# Nanobody edits at the surface of a Streptomyces SseB domain protein

The nanobody covered a surface where helices, short strands and loops meet on its target, an SseB protein N-terminal domain-containing protein from Streptomyces. Every structure and effect described here came from computational prediction, not from measurement.

Target sequence, possibly one domain of the protein: MEQSGSVLAERIAERRRGVGDPRALVGEMRRSVLLVPVSGGGLWSVRSGGVRWVCGFTDEEALARFAELRTGRDRPMEYAALLGARIVDEVVPSLDEPGGLAVDVATEDGSMFFPPVVGIVPDSAAVDAGVPRGGDARGR

Starting nanobody (VHH): EVQLVESGGGLVQTGDSLRLSCAASGSLPIVLMEAWFRQAPGKQRELVARVIFGEITDYADFAKVRFTISRDTAKQTVYLQMSSLRPEDTAVYYCAVADGDGMYWGQGTQVTVSS

Backbone model:
Amino acid sequence: MEQSGSVLAERIAERRRGVGDPRALVGEMRRSVLLVPVSGGGLWSVRSGGVRWVCGFTDEEALARFAELRTGRDRPMEYAALLGARIVDEVVPSLDEPGGLAVDVATEDGSMFFPPVVGIVPDSAAVDAGVPRGGDARGR
Amino acid sequence: EVQLVESGGGLVQTGDSLRLSCAASGSLPIVLMEAWFRQAPGKQRELVARVIFGEITDYADFAKVRFTISRDTAKQTVYLQMSSLRPEDTAVYYCAVADGDGMYWGQGTQVTVSS
């Protein structure tokens, strides 16, 4: 069964009100198809807090709110539809710097940043995977 | 904007204990990870301890026996209790918090352990 972006948006809103489990929220993000703006043949991203954030949107309405704020007009933006798991497992590790996923930026009380930490991105891309790998790690 | 402020560092002797604190100024509504890192002169920053999703605690090998990470969620404060300190623990200690609004780092607090 394909997950909709509206389920993730509802879980984000619940979590911002203090309801729900952050681990379950990460799982929902991974199962969600997100709309990622494309520009110049690449995925849209921004840097903040030492992290490159790939921007993903739960539906076209969320993307339109972002586009209107950026341009002052309600214009369609080109986008790719990507599963959240693909963004965090494949796109983020391909970046030359710590990367994360920012969902529904420009949606008041509905945005969520998924940072580059263990449990959200692969260990190889996480800022907190931390220790030099050697004979004392358990296959991480 | 949220800022993290570490405190509790200082000069101590081998074998002493020290507790570091990291307090958040501002709201962190969806905390995903809390961690302590350290960086000694001329070395790369390394993980000391972290708590993931408020439940899963992991330590670097050098810290497993001697250090304890803990939290006071009501005060939005993260602690690192350090015991049996050694000269090799000398470093700047940084806290980090990953939250639904972003990734935050403190400015660091110096710990110096004399022999």

Numbering is sequential along each chain and follows no antibody scheme. At the start, the binder's CDR1 loop lay against target R15, R16, M112, P115, V117 and D128. CDR2 met the target helix bearing P22, R23 and V26 and, with the framework, surrounded target D128, while CDR3 reached target R16, V51, F113 and P115. Each design made one edit to the best sequence so far, the incumbent, and was compared with it.

## Design 1: I30N

Binder I30 in CDR1, which rested against target R15, R16 and M112, became asparagine. The modelled interface deteriorated sharply, and the starting sequence remained the incumbent. The variant could not be placed reliably. A polar amide was probably a poor substitute for a hydrocarbon beside methionine and the aliphatic stems of two arginines.

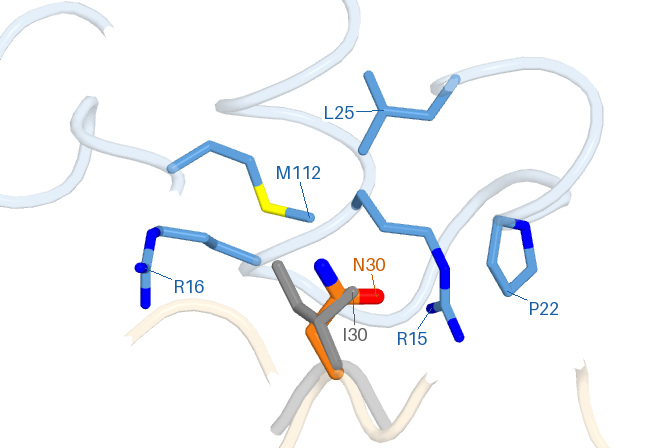
I30N overlaid on the earlier pose near target R15, R16 and M112, with the old side chain gray, the new one orange and target residues blue. Throughout, dashed lines are the polar contacts of just the one model drawn; the text counts only contacts that most of the models share.

## Design 2: L32F

Phenylalanine replaced binder L32, a CDR1 residue in contact with target M112 and P115. The modelled interface improved, and L32F was carried forward. F32 kept both contacts and added target P22, V26, F114 and I120. The larger ring apparently filled a hydrophobic recess between helix, strand and loop that leucine had only partly occupied.

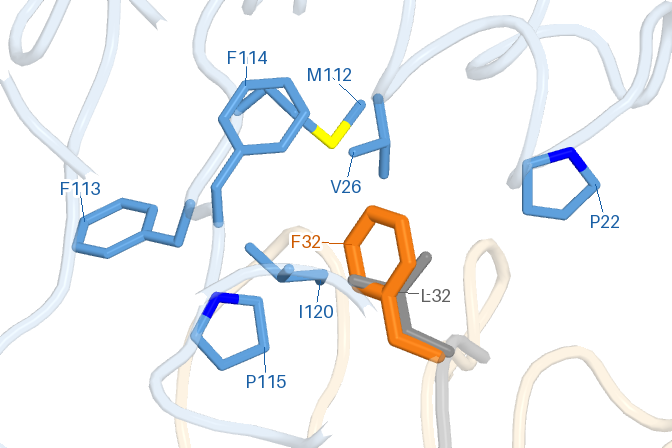
L32F among target P22, V26, M112, F114, P115 and I120.

## Design 3: P29F

In CDR1, binder P29 only grazed target R15 and R16. With phenylalanine there, the modelled interface deteriorated, and the edit was dropped. F29 lay against target R15, R16 and M112, and binder M103 gained target P116 and V127. However, binder I30 lost target R16, and binder F32 lost target P22 and F114. The added ring may have gained its contacts by unseating more useful neighbours.

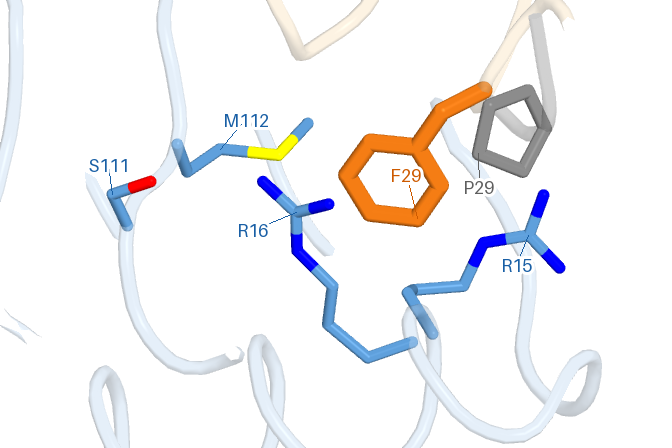
P29F beside target R15, R16, S111 and M112.

## Design 4: F32P

Proline was substituted for binder F32, whose ring touched target P22, V26, M112, F114, P115 and I120. A large deterioration of the modelled interface followed, so F32 stayed. No dependable binding arrangement emerged. Proline lacks the ring's reach and restricts the backbone, and either property could have disrupted the fit of CDR1.

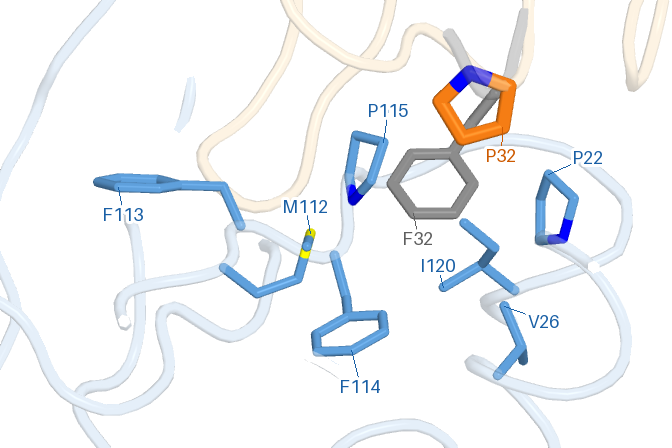
F32P overlaid on the earlier pose, with target P22, V26, M112, F114, P115 and I120.

## Design 5: F32G

The same binder residue, F32, spanning the target surface from P22 and V26 to M112 and P115, was changed to glycine. The modelled interface deteriorated severely, leaving the incumbent in place. The binder's position became uncertain. Removing the side chain presumably emptied the recess and may also have loosened the loop.

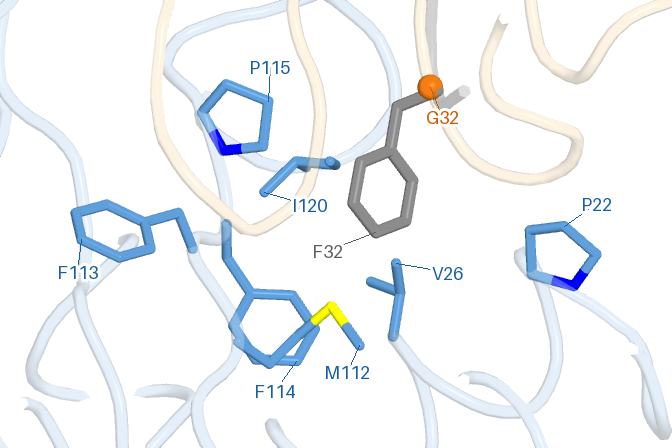
F32G overlaid on the earlier pose, with target P22, V26, M112, F114, P115 and I120.

## Design 6: F53L

Binder F53 in CDR2 sat on the target helix at P22, R23 and V26. Exchanging it for leucine made the modelled interface deteriorate, and the edit was not kept. L53 merely brushed target R23, and binder F32 lost target P22. Hydrophobicity alone seemed insufficient here, as the smaller side chain did not cover the helix the way a flat ring had.

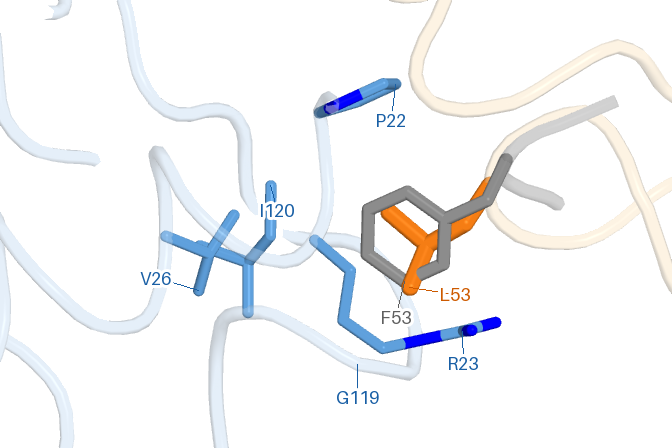
F53L near target P22, R23, V26, G119 and I120.

## Design 7: D101Y

Tyrosine took the place of binder D101, the CDR3 residue that formed a salt bridge with target R16. The modelled interface deteriorated greatly, and aspartate was retained. The prediction gave no trustworthy placement. Loss of the negative charge opposite arginine was a likely cause, although the added bulk could have contributed.

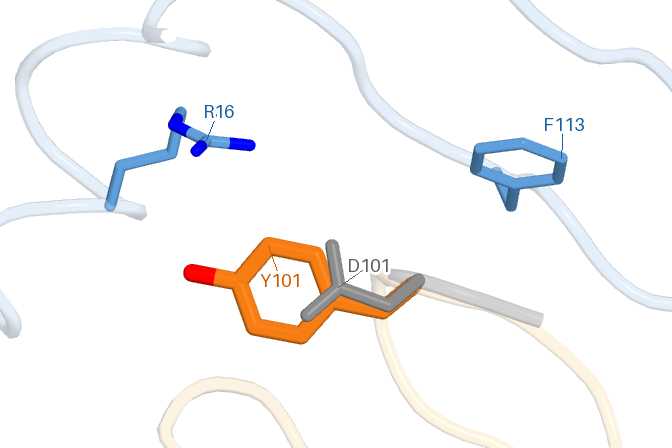
D101Y with target R16 and F113.

## Design 8: D99N

Binder D99 in CDR3, in only marginal contact with target F113, was converted to its amide, asparagine. The modelled interface deteriorated steeply, and the incumbent stood. N99 made glancing contact with target F113 and P115, which did not explain so large an effect. Aspartate might have helped to hold the shape of CDR3.

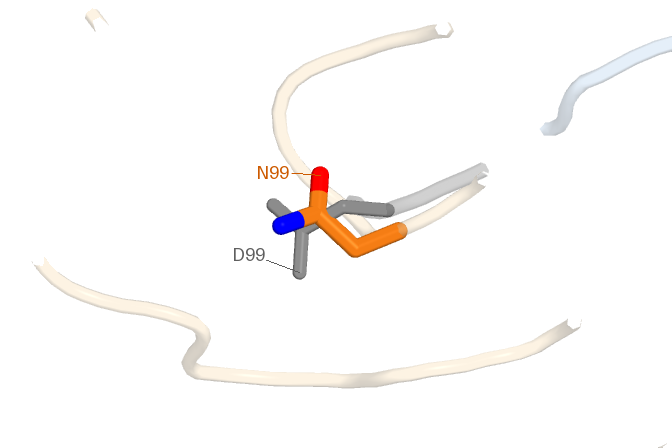
D99N, with no target residue close enough to be drawn.

## Design 9: I30G

Glycine replaced binder I30, removing the side chain that lay against target R15, R16 and M112. The result was a severe deterioration of the modelled interface, and I30 was kept. No reliable complex was predicted. Together with I30N, this suggested that the position needed nonpolar bulk.

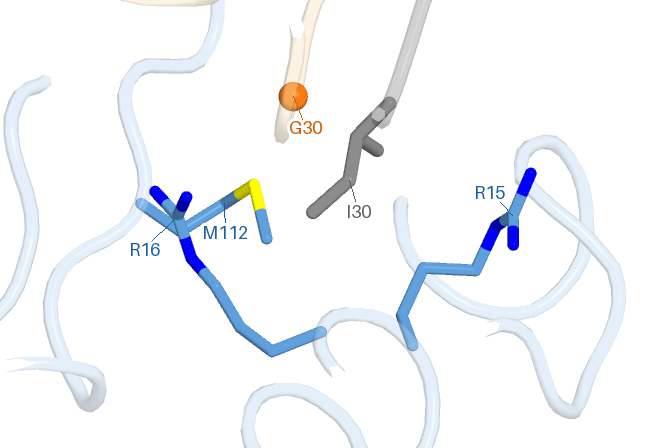
I30G overlaid on the earlier pose, beside target R15, R16 and M112.

## Design 10: G100I

Binder G100 in CDR3 used its backbone to hydrogen-bond with target R16 and with the backbone of target F113. When it became isoleucine, the modelled interface deteriorated sharply, and the edit was discarded. The variant had no well-defined position on the target. A branched side chain probably obstructed the close approach or the backbone conformation that those bonds required.

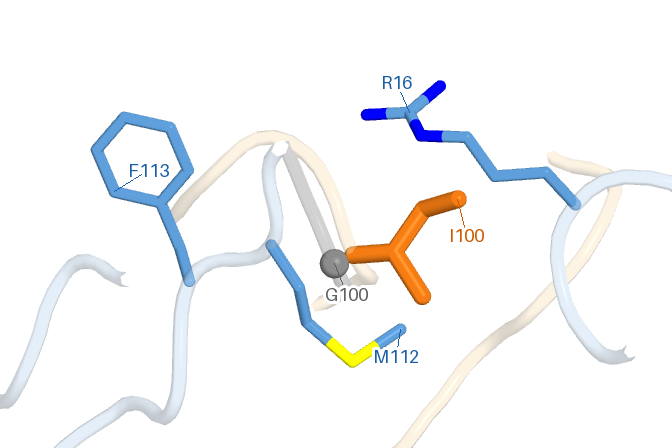
G100I near target R16, M112 and F113.

## Design 11: F53W

Binder F53, in contact with target P22, R23 and V26, was changed to tryptophan. This improved the modelled interface, and the sequence carrying L32F and F53W became the incumbent. Binder W53 preserved the helix contacts and extended to target G119 and I120. The broader indole seemed to bridge helix and loop, consistent with the order at this position of leucine below phenylalanine below tryptophan.

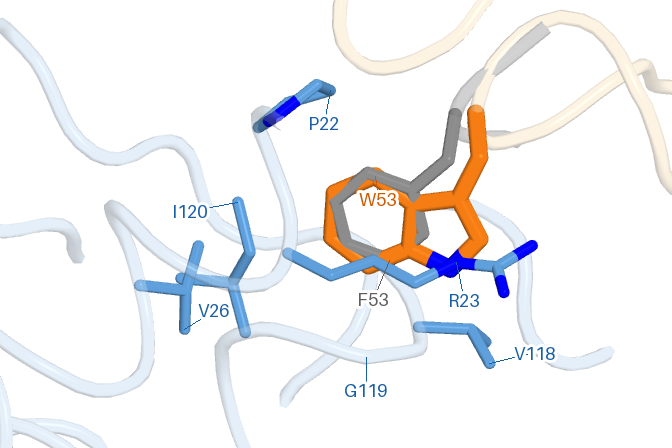
F53W among target P22, R23, V26, V118, G119 and I120.

## Design 12: D101N

Asparagine replaced binder D101, the salt-bridge partner of target R16. Relative to the new incumbent, the modelled interface deteriorated greatly, so D101 remained. The binder could not be positioned with confidence. Because asparagine is close to aspartate in size but neutral, the result pointed to a need for the charge.

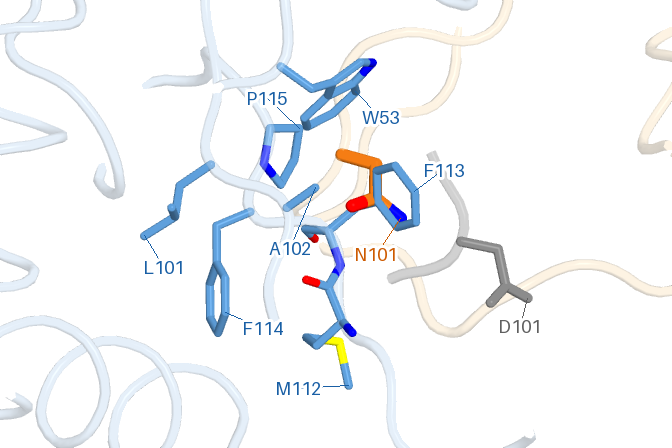
D101N overlaid on the earlier pose, with target W53, M112, F113, F114 and P115.

## Design 13: D101E

Binder D101, paired with target R16, was lengthened by one methylene to glutamate. The modelled interface showed a large deterioration, and the edit was set aside. The binder shifted, and E101 made a backbone hydrogen bond with target S48 in place of the salt bridge. Binder G100 lost its hydrogen bond to target R16, while binder F32 and F37 lost target P22 and V127, respectively. The charge apparently had to be held at aspartate's distance from the backbone.

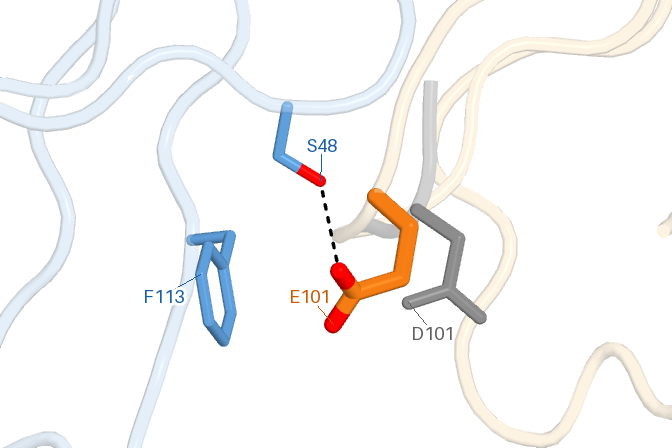
D101E with target S48 and F113, the earlier binder overlaid on the new pose.

## Design 14: P29F

Phenylalanine was introduced at binder P29, which lightly touched target R15, this time alongside F53W. The modelled interface deteriorated sharply, and proline stayed. F29 again met target R15, R16 and M112, and binder M103 gained target P116 and V127. Meanwhile binder F32 lost target P22, and binder G100 lost its hydrogen bond to target R16. Crowding around that arginine may have cost more than the new packing returned.

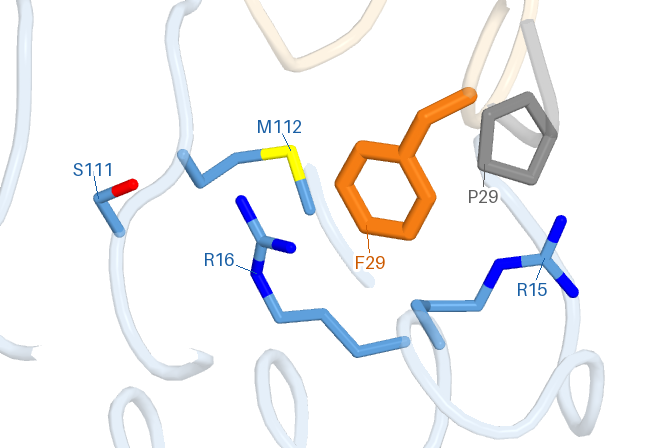
P29F with target R15, R16, S111 and M112.

## Design 15: I30G

With F53W present, binder I30 still contacted target R15, R16 and M112, and it was reduced to glycine. The modelled interface deteriorated severely, and the incumbent was unchanged. No credible placement was found, suggesting that the larger CDR2 ring could not compensate for lost packing in CDR1.

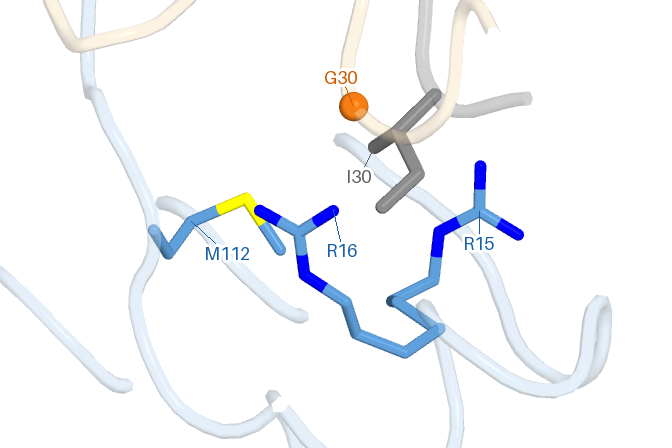
I30G overlaid on the earlier pose, near target R15, R16 and M112.

## Design 16: F32P

Binder F32, which in this incumbent touched target P22, M112, F114, P115 and I120, became proline. The deterioration of the modelled interface was large, and F32 was retained. As in design 4, the binding arrangement was unresolved, plausibly because the recess was vacated or the loop distorted.

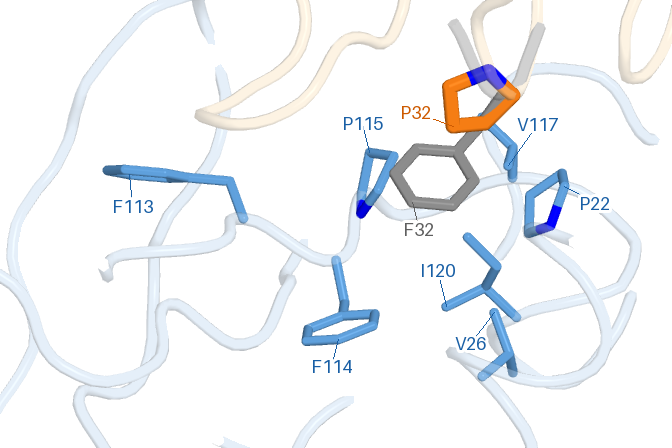
F32P overlaid on the earlier pose, with target P22, V26, F114, P115 and I120.

## Design 17: D101S

Serine was placed at binder D101, where the carboxylate had paired with target R16. The modelled interface deteriorated greatly, and the edit was not adopted. The variant had no reliable orientation. A short, neutral hydroxyl side chain presumably could not replace the ionic pairing.

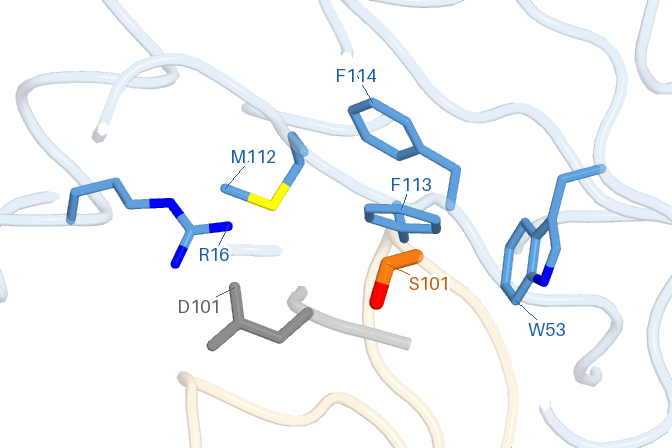
D101S overlaid on the earlier pose, with target R16, W53, M112, F113 and F114.

## L32F and F53W together

The best sequence overall was design 11, carrying L32F and F53W. Its modelled interface was greatly improved over the start and was predicted with confidence.

Final nanobody: EVQLVESGGGLVQTGDSLRLSCAASGSLPIVFMEAWFRQAPGKQRELVARVIWGEITDYADFAKVRFTISRDTAKQTVYLQMSSLRPEDTAVYYCAVADGDGMYWGQGTQVTVSS

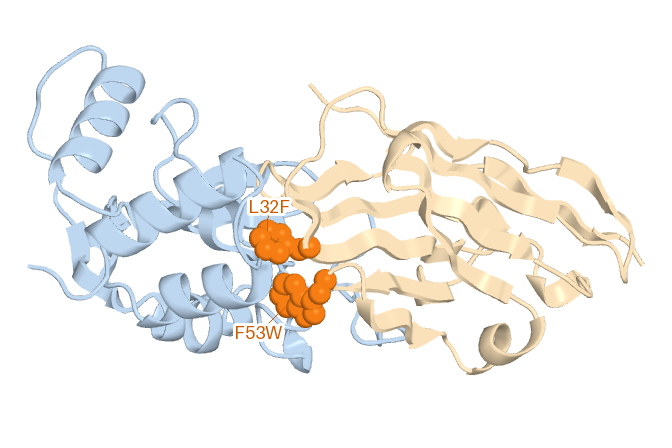
The whole final complex, with the target pale blue, the binder pale orange and the side chains changed by L32F and F53W as orange spheres.

The predictions favored large aromatic side chains over the target's hydrophobic patch: phenylalanine at binder position 32, reaching target P22, M112, F114, P115 and I120, and tryptophan at binder position 53, spanning the target helix and the loop at G119 and I120. Around target R16, they favored the binder's existing nonpolar I30, glycine at 100 for backbone hydrogen bonds, and aspartate at 101 for the salt bridge. Binder D99 was also preferred to asparagine, for reasons the contacts left unclear. The final model further placed binder M33, F37, L47 and R50 around target D128, with salt bridges from binder R50 to that aspartate and from binder E55 to target R23, but no edit tested these positions.

The changes to avoid, according to the predictions, were shrinking either aromatic residue, putting glycine or a polar amide at binder position 30, adding bulk at 29 or 100, and altering the charge or length of binder D101. Added contacts were favored where they extended the existing packing, and disfavored where they came at the expense of interactions with target R16.